The target was N-acetylglucosaminyldiphosphoundecaprenol N-acetyl-beta-D-mannosaminyltransferase from Eubacteriales.

Target sequence: MFTKLLKYNVFNGSKMELMEYIEKFPKVNIVSGNPEVLYNGLKDNLLLTSFTASRSVIIPDGIGTLLASKIVKVPIKEKIAGIEIMEDVIKKCSRENKPIYLLGAKQETLEGCKENLKRKYPEVNIAGSHNGYFDLENCEDIVCDIKESNAYALFVAMGAPKQDIFIARNMDILPCRVYMGVGGSFDVLAGKTKRAPKWMIELGLEWLYRVCKEPYRIKRLSSIPKFLLKVAEYNKK

Starting nanobody, numbered sequentially: QVQLQESGGGLVQAGGSLRLSCAVSGITVSTADMYWYRQAPGKQRELVAIINSAGFIYYADSAKGRFTISRDNTKNTVYLQMDNLKPEDTAVYYCNAVEAPYEYWGQGTQVTVSS

Co-folded model of the target and the binder:
């Protein structure tokens, strides 16, 4: 059910198996396990303790993570995209009348995301939202707003590492059951960025599609070689 | 059945030290994620320190360099050694344990630092 990469246990199963697995938790942090996120965890003790905590489930959300699993000879069977899990959680919340909270992105992106989610899932209850432009050190009002919303699921779209730091600092004092850092997923749901064609996603080329659409993302590519080298060094022990 | 009992709080002068203890029964501290939180009057509860089930340790910026979290597996107890205390450290300090899927809180212990 898990592949060990560095100090992390990364989920190794289908999306259906993941959704069943997280049902065991009264409170869970679903971590986007791409090379950038996992490498950031090695540099920040808060993130390391969060990502290795018993309530964190790391999903294989990147081709670099799948490549790393082959290096350790316990290959991950299926890449699990964070946006797909986000939508699966939202579908479940809509069916069960459980509210969600959307934290992150620019205000206009957030509003577009809310509109499109309501169109796609008419029963969805978005109990609250806030854009991602605030100081992590001075966000007590936002934490209070999330508490008062009684949200079941909190989705945080502020990019790594900011989104994961917010969750790690606040998860124990917030009442939400599901916590998930979703990166640029609000932009995709708002229609501001399109996902790669399915054939590119199946071939592991979504990263190339995104770089072609948003060239400033080319800096994120450097995390893959750094991560793979780190995994190879750790595996030799 | 699971109980977390904090102790060791009290009144101390600025610059002094206190050692908080969290005695745990019903679960094993070495297999749980163990947390110290604090809450000052009129403020939200904030994280102070973590020692998780994997053995990794974290300190909040307000605690780094002054506080030390540790555990004694034979006594099933987690400690927070607080040195060089300041008046802004005045708060109720809470022990929290997570042994997934379950979470437990202690009742808290008052720490008051006089100037």
């Amino acid at each position: 059910m898990f592949t060990k990469l560095l100090k992390y246990n990364v989920f190794n199963g289908s999306k259906m198996e993941l959704m069943e697995y997280i049902e065991k938790f009264p409170k869970v942090n679903i971590v986007s396990g791409n090379p950038e996120v996992l490498y950031n965890g090695l540099k920040d003790n808060l993130l390391l303790t969060s990502f290795t905590a018993s309530r964190s489930v790391i999903i294989p959300d990147g081709i670099g993570t799948l490549l790393a699993s082959k290096i350790v000879k316990v290959p991950i069977k299926e890449k699990i995209a964070g946006i797909e899990i986000m939508e699966d959680v939202i579908k479940k919340c809509s069916r069960e009348n459980k509210p969600i909270y959307l934290l992150g992105a620019k205000q206009e992106t957030l509003e577009g995301c809310k509109e499109n989610l309501k169109r796609k899932y008419p029963e969805v209850n978005i109990a609250g939202s806030h854009n991602g432009y605030f100081d992590l050190e001075n966000c007590e009002d936002i934490v209070c707003d999330i508490k008062e919303s009684n949200a079941y699921a909190l989705f945080v779209a502020m990019g790594a590492p900011k989104q994961d730091i917010f969750i790690a600092r606040n998860m124990d004092i917030l009442p939400c059951r599901v916590y998930m850092g979703v990166g640029g997923s609000f932009d995709v749901l708002a229609g501001k960025t399109k996902r790669a064609p399915k054939w590119m996603i199946e071939l592991g080329l979504e990263w190339l599609y995104r770089v072609c659409k948003e060239p400033y993302r080319i800096k994120r590519l450097s995390s893959i070689p750094k991560f793979l080298l780190k995994v190879a060094e750790y595996n030799k022990k | 059945q699971v109980q977390l009992q904090e102790s060791g709080g009290g009144l101390v002068q600025a610059g002094g030290s206190l050692r908080l203890s969290c005695a745990v029964s019903g679960i094993t501290v070495s297999t749980a994620d163990m947390y110290w939180y604090r809450q000052a009057p009129g403020k939200q509860r904030e994280l102070v320190a973590i020692i998780n089930s994997a053995g990794f340790i974290y300190y909040a910026d307000s605690a780094k360099g002054r506080f030390t979290i540790s555990r004694d597996n034979t006594k099933n107890t987690v400690y927070l050694q607080m040195d060089n205390l300041k008046p802004e450290d005045t708060a109720v300090y809470y022990c929290n344990a997570v042994e997934a899927p379950y979470e437990y809180w202690g009742q808290g212990t008052q720490v008051t630092v006089s100037s």

All structures and effects on binding were computed predictions, and none was measured.

The first candidate was Tyr35Trp/Ile50Glu/Ala100Leu. The binder's Ala100, in CDR3, had rested against target Phe25 and Ser54, while Tyr35 and Ile50 only grazed the target. The substitutions were predicted to reduce affinity sharply. No reliable pose emerged, so crowding by the larger side chains remained only a possibility.

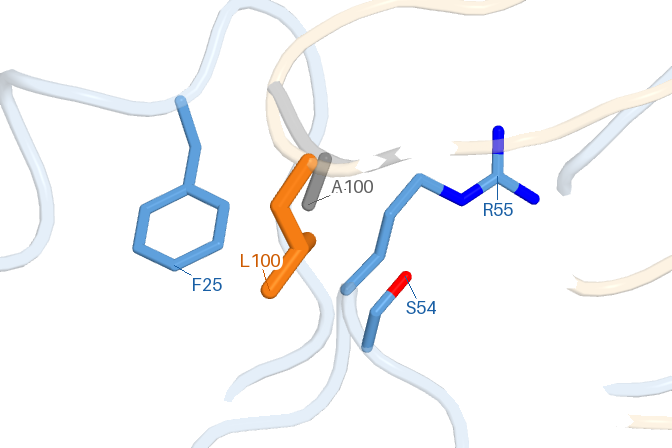
Ala100Leu overlaid on the parent's pose by target Phe25 and Ser54, with the old side chain gray, the new one orange and target residues blue. Each close-up shows one of several predicted models, with close polar atoms joined by dashes; a bond that most other predictions lack is treated as absent in the text.

Asn52Ser/Phe56Asp/Tyr58Thr altered CDR2. Asn52 had hydrogen-bonded to target Thr49 and Thr52, Phe56 had lain against Lys7, Leu48, Thr49 and Thr52, and Tyr58 had covered Asn45, Leu46 and Thr49. Predicted engagement fell far below that of the parent, the best design so far. The binder could not be placed with confidence, perhaps because small polar side chains left the target helix poorly covered.

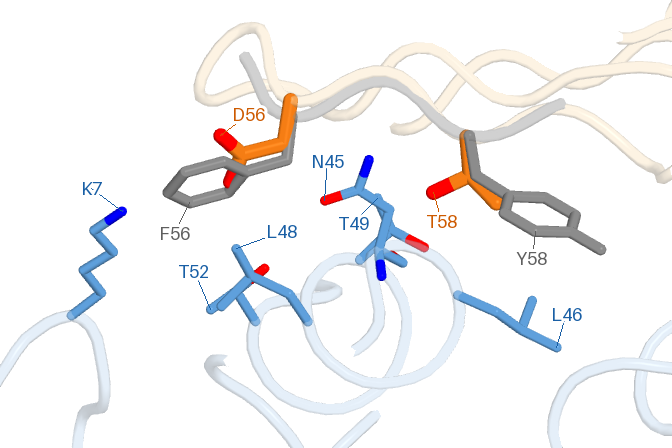
Phe56Asp and Tyr58Thr overlaid on the parent's pose by target Leu46, Leu48 and Thr49.

In Phe56Asn/Val98Ala/Tyr102Ser, the Phe56 ring was replaced along with Val98, which had leaned on target Arg55, and Tyr102, which had no steady partner. The computed outcome was a loss. The pose was uncertain, and no single mutation could be blamed.

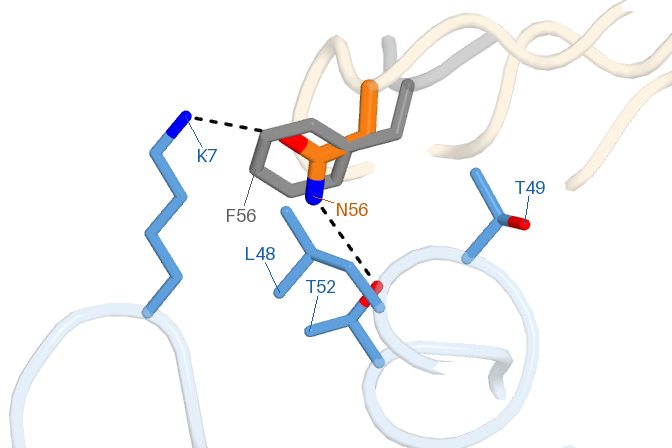
Phe56Asn beside target Lys7, Leu48, Thr49 and Thr52.

Asp33Gly/Tyr35Phe/Ile50Leu combined changes at the lightly engaged Tyr35 and Ile50 with one at CDR1's Asp33, which had touched target Ala53 and hydrogen-bonded to the backbone and side chain of Ser54. Predicted affinity dropped steeply, and no dependable pose was found. With the other mutations conservative, removal of the carboxylate was the likeliest cause.

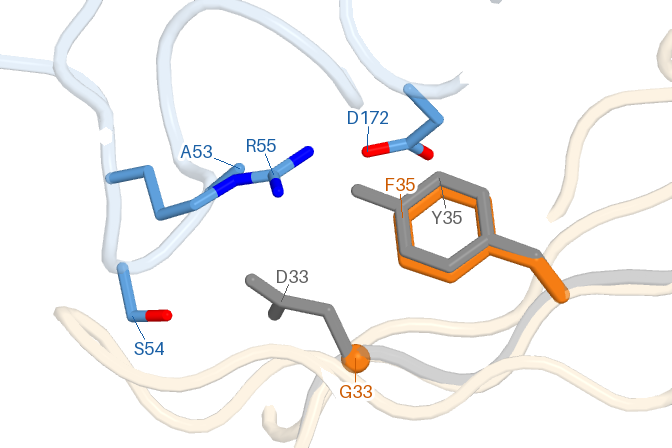
Tyr35Phe and Asp33Gly overlaid on the parent's pose by target Ala53, Ser54 and Asp172.

Next came Asp33Gly/Tyr35Lys/Tyr58Leu, at Asp33 by target Ser54, Tyr35 at the edge of Arg55 and Asp172, and Tyr58 over Leu46. Modelled engagement was much reduced. The placement was unresolved, but glycine and leucine could hardly have reproduced the original hydrogen bonds and flat aromatic surface.

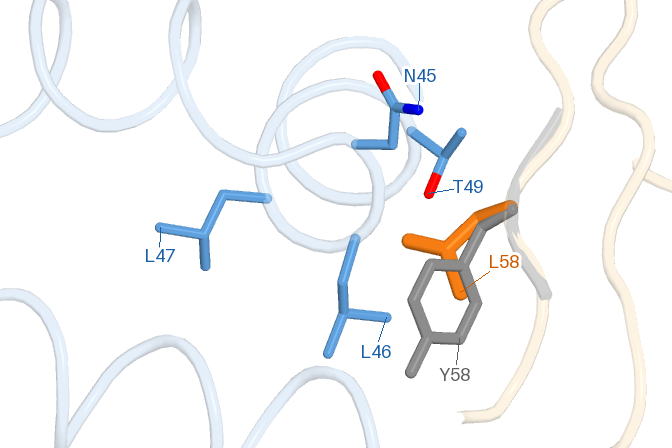
Tyr58Leu overlaid on the parent's pose by target Asn45, Leu46 and Thr49.

Phe56Leu/Ala100Pro/Tyr102Trp changed the ring beside target Leu48, the alanine beside Phe25 and Ser54, and the unengaged Tyr102. The predicted result was a loss, without a trustworthy pose. Proline, which restricts the backbone and lacks an amide hydrogen, may have suited the CDR3 turn poorly.

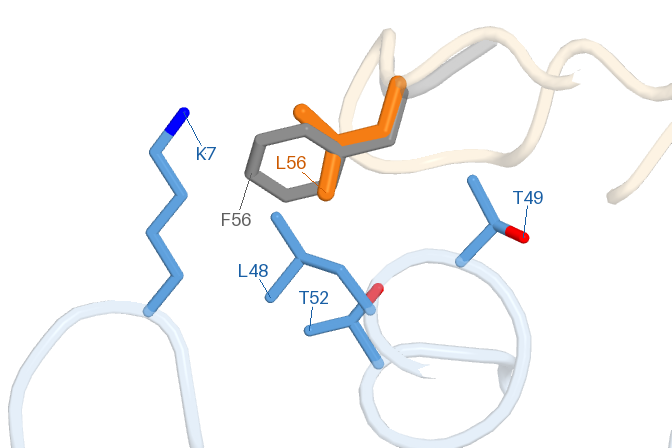
Phe56Leu beside target Lys7, Leu48, Thr49 and Thr52.

In Ser53His/Phe56Asn/Ala100Gly, the binder's Ser53 had only brushed target Ser54, Phe56 had spanned Lys7 and the helix around Leu48, and Ala100 had met Phe25 and Ser54. The substitutions were predicted to enhance affinity greatly, and this became the parent. His53 settled against target Ala53 and Ser54, Asn56 touched Leu48 and hydrogen-bonded to Thr52, and the Gly100 backbone bonded to Ser54. Binder Pro101 moved from Pro26 to Phe25. Glycine may have let the loop approach more closely, although no mutation was isolated. Phe56Asn had appeared in an earlier loss, so its companions evidently mattered.

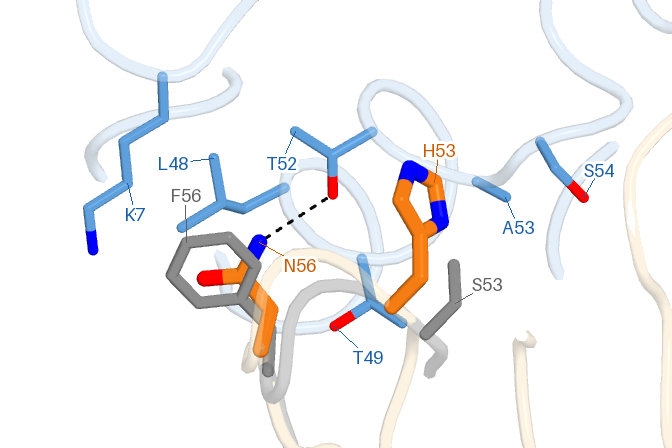
Phe56Asn and Ser53His beside target Leu48, Thr52, Ala53 and Ser54.

Asp33Tyr/Gly100Leu/Pro101Lys replaced Asp33 and Gly100, both bonded to target Ser54, and Pro101, which lay against Phe25. Predicted engagement was far below the parent's. No credible pose formed, plausibly because bulky side chains could not fit around Ser54.

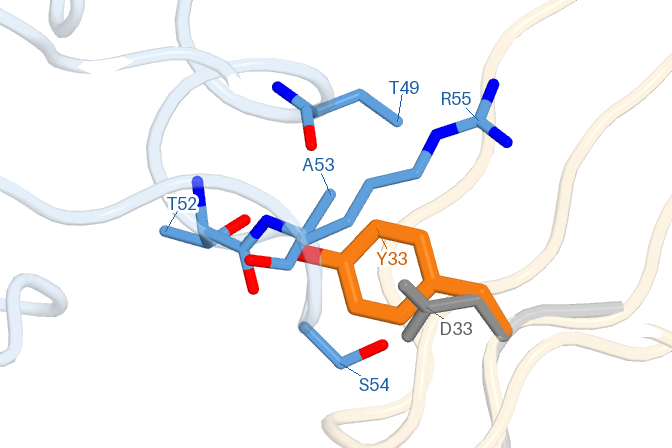
Asp33Tyr overlaid on the parent's pose by target Ala53, Ser54 and Arg55.

For Asn52Lys/Ile57Gln/Glu99Ala, the main existing contacts were Asn52's hydrogen bonds to target Thr49 and Thr52; Ile57 skimmed Asn45 and Thr49, and Glu99 skimmed Ser54. The computed outcome was a gain, and the mutations were kept. The binder shifted, with Lys52 still touching Thr49 and forming a salt bridge to Asp172, despite the nearby positive Arg55. Binder Tyr35 and Ile50 also reached Asp172, which may have compensated for Asp33 losing Ala53 and Ser54. Gln57 and Ala99 made little or no contact.

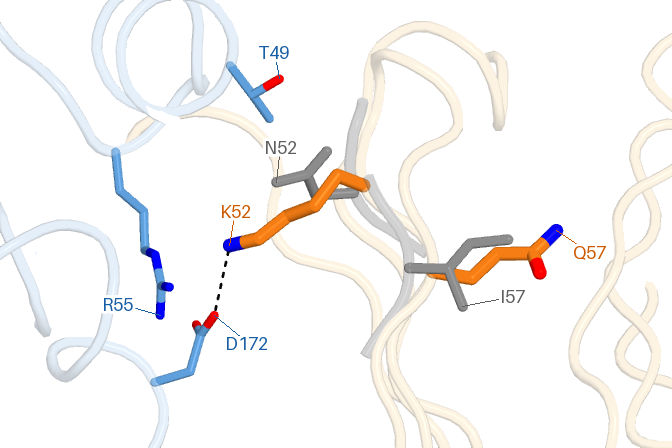
Asn52Lys and Ile57Gln by target Thr49, Arg55 and Asp172, with the old binder overlaid on the new pose.

Lys52Thr/Gln57Ile/Val98Gly exchanged the lysine paired with target Asp172, the unengaged Gln57, and Val98, which touched Arg55 and bonded to Ser54 through its backbone. Predicted affinity rose, making this the parent. The pose shifted again: binder Thr52 rested on Thr49, the restored Ile57 made a backbone hydrogen bond to Asn45, and Gly98 kept the Ser54 bond. Tyr35 and Ile50 left Asp172, while Asp33 recovered Ala53 and Ser54. Smaller side chains probably allowed a fit that outweighed the salt bridge.

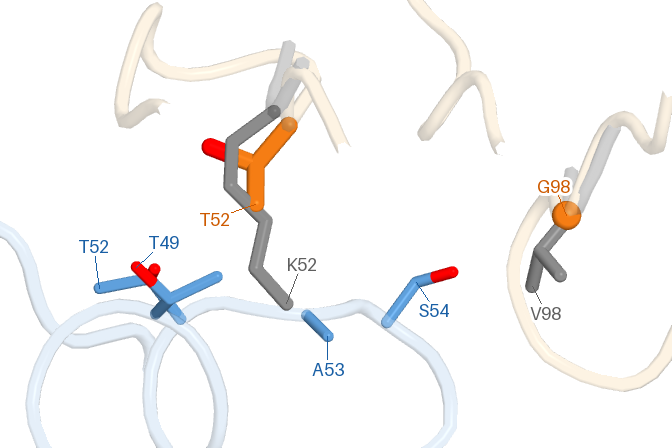
Lys52Thr and Val98Gly by target Thr49, Ala53 and Ser54, with the old binder overlaid on the new pose.

Ile50Leu/Tyr58Trp/Gly98Val involved Ile50 on target Thr49, Tyr58 on Leu46 and Thr49, and Gly98 at Ser54. Modelled engagement was greatly reduced. Leu50 and Trp58 still touched Thr49 and Val98 kept its backbone bond, but Trp58 missed Leu46. Although Asn56 gained hydrogen bonds to target Lys7 and Thr52, the binder's Gly100 lost Ser54, Tyr37 lost its bond to Asp172, and Gln44 left Ile173. The added bulk may have unseated the wider interface.

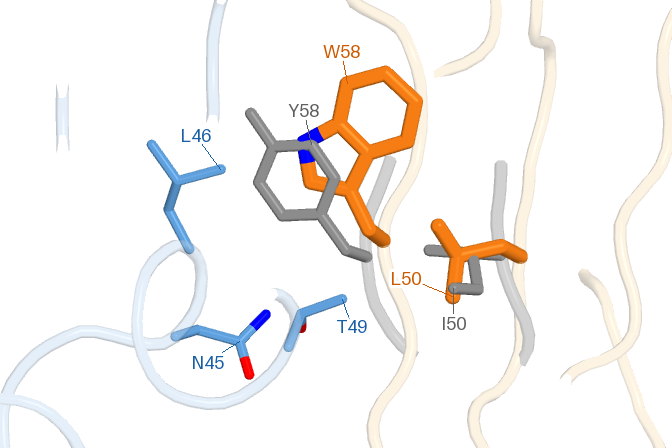
Tyr58Trp and Ile50Leu beside target Asn45, Leu46 and Thr49.

Asp33Trp/Ile57Glu/Gly100Leu changed the binder's Asp33 and Gly100 at target Ser54, and Ile57, whose backbone held Asn45. The predicted outcome was a large loss. The pose was unreliable, as might follow from putting large hydrophobic groups into a close polar contact.

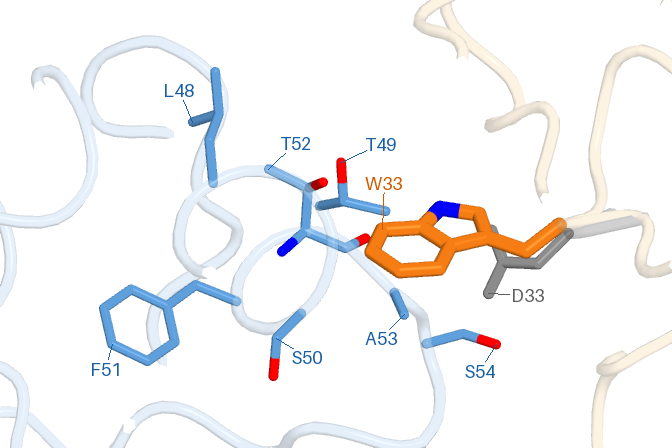
Asp33Trp overlaid on the parent's pose by target Thr52, Ala53 and Ser54.

In Thr52Lys/Gly100Met/Pro101Val, binder Thr52 had touched target Thr49, Gly100 had bonded to Ser54, and Pro101 had nestled against Tyr21, Lys24 and Phe25. Predicted affinity fell heavily, with no convincing pose. Lys52 had been accommodated before, so suspicion fell more on the CDR3 mutations.

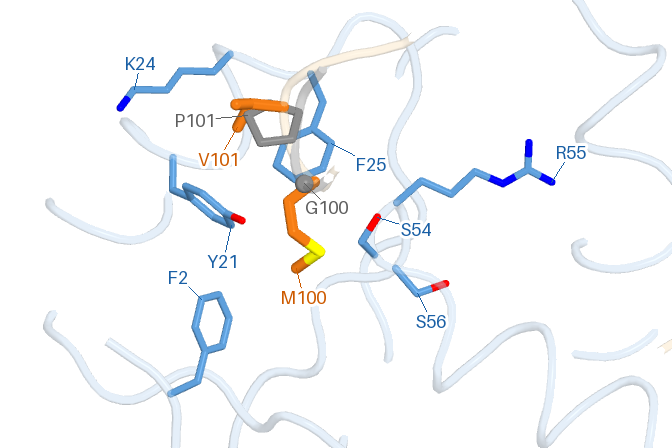
Gly100Met and Pro101Val overlaid on the parent's pose by target Tyr21, Phe25 and Ser54.

His53Ile/Tyr102Arg/Glu103Gln addressed peripheral positions: His53 now only grazed target Asn9, Thr52 and Ser54, Tyr102 had no steady contact, and Glu103 brushed Pro26. Computed engagement improved, and the candidate became the parent. Gln103 lay against Pro26, while Ile53 and Arg102 had no lasting partners. A neutral amide may have suited the proline better than a charge, but the contacts explained little of the gain.

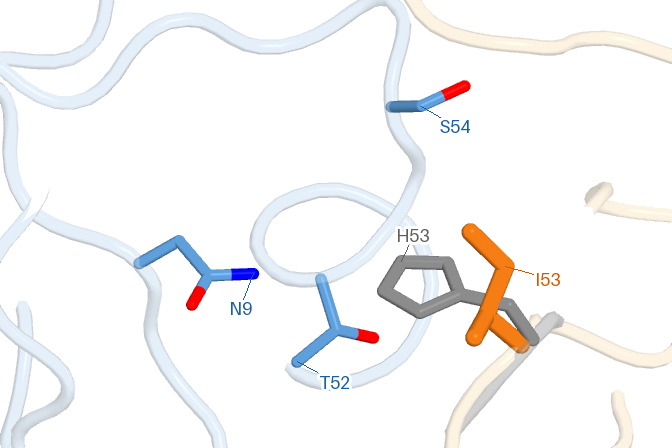
His53Ile beside target Asn9, Thr52 and Ser54.

Asp33Pro/Gly98Lys/Gly100His replaced the binder residues that hydrogen-bonded to target Ser54. The predicted outcome was a loss. The binder moved to a different surface, with Pro33 on Asp141, Lys98 on Asn138, and His100 on Tyr133 and Phe134. The original site probably could not accommodate these side chains together.

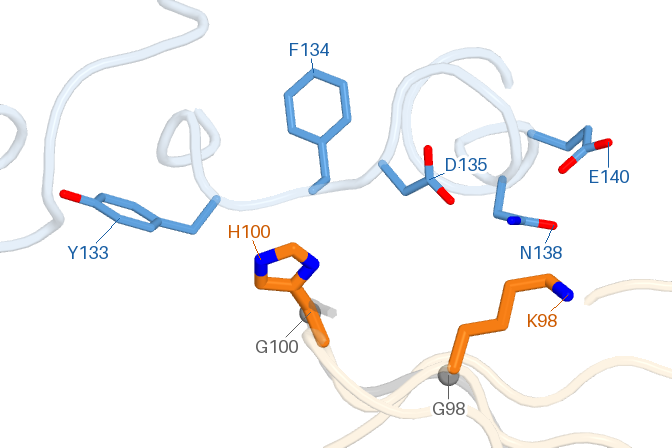
Gly100His and Gly98Lys by target Tyr133, Phe134 and Asn138, with the old binder overlaid on the new pose.

Asp33Ser/Tyr58Gly/Gln103Val shortened the side chains meeting target Ala53 and Ser54, Leu46 and Thr49, and Pro26, respectively. The substitutions were predicted to reduce affinity severely. None of the new residues held a steady contact, and as the pose shifted, binder Tyr37 lost Asp172 and Gln44 lost its bond to Lys147. Removing separate supports together likely loosened the whole interface.

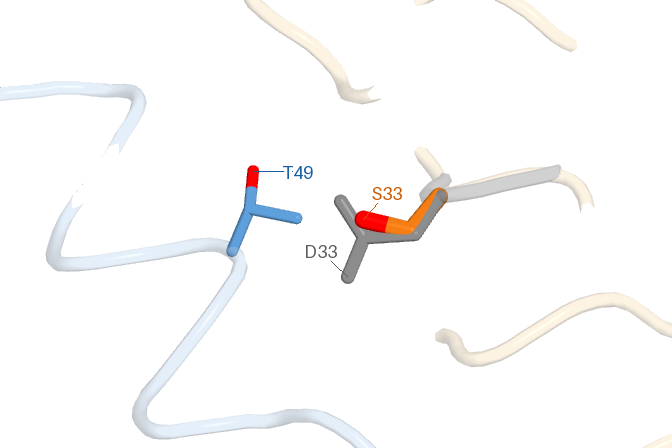
Asp33Ser near target Thr49, with the old binder overlaid on the new pose.

The best design was the His53Ile/Tyr102Arg/Glu103Gln candidate. It differed from the start by Asn52Thr/Ser53Ile/Phe56Asn/Val98Gly/Glu99Ala/Ala100Gly/Tyr102Arg/Glu103Gln, had a confidently modelled interface, and was predicted to bind far better.

Final sequence: QVQLQESGGGLVQAGGSLRLSCAVSGITVSTADMYWYRQAPGKQRELVAIITIAGNIYYADSAKGRFTISRDNTKNTVYLQMDNLKPEDTAVYYCNAGAGPRQYWGQGTQVTVSS

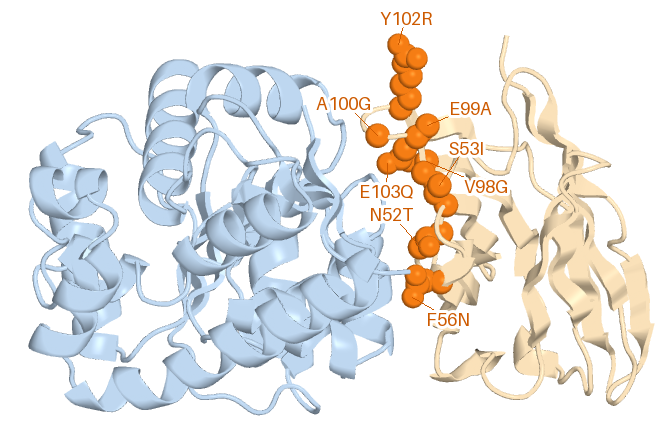
The final complex, with the target pale blue, the binder pale orange and side chains that differ from the start as orange spheres.

Overall, the predictions favored a close polar fit around target Ser54, with aspartate at binder position 33 and glycines at 98 and 100 bonding through their backbones. Along the neighbouring target helix, they favored Tyr58 over Leu46 and Thr49, Ile50 and a compact Thr52 against Thr49, Asn56 at Leu48, and the Ile57 backbone at Asn45. Pro101 supplied a small nonpolar ring for target Tyr21, Lys24 and Phe25, and neutral Gln103 met Pro26. The framework contributed hydrogen bonds and packing, with Tyr37 at target Asp172 and Gln44 at Lys147 and Ile173.

The changes to avoid were anything larger than alanine at position 100 and any replacement of Asp33, Tyr58 or Pro101. Every candidate carrying one was predicted to bind less well, although these mutations always came in combination and their individual costs remained inferences.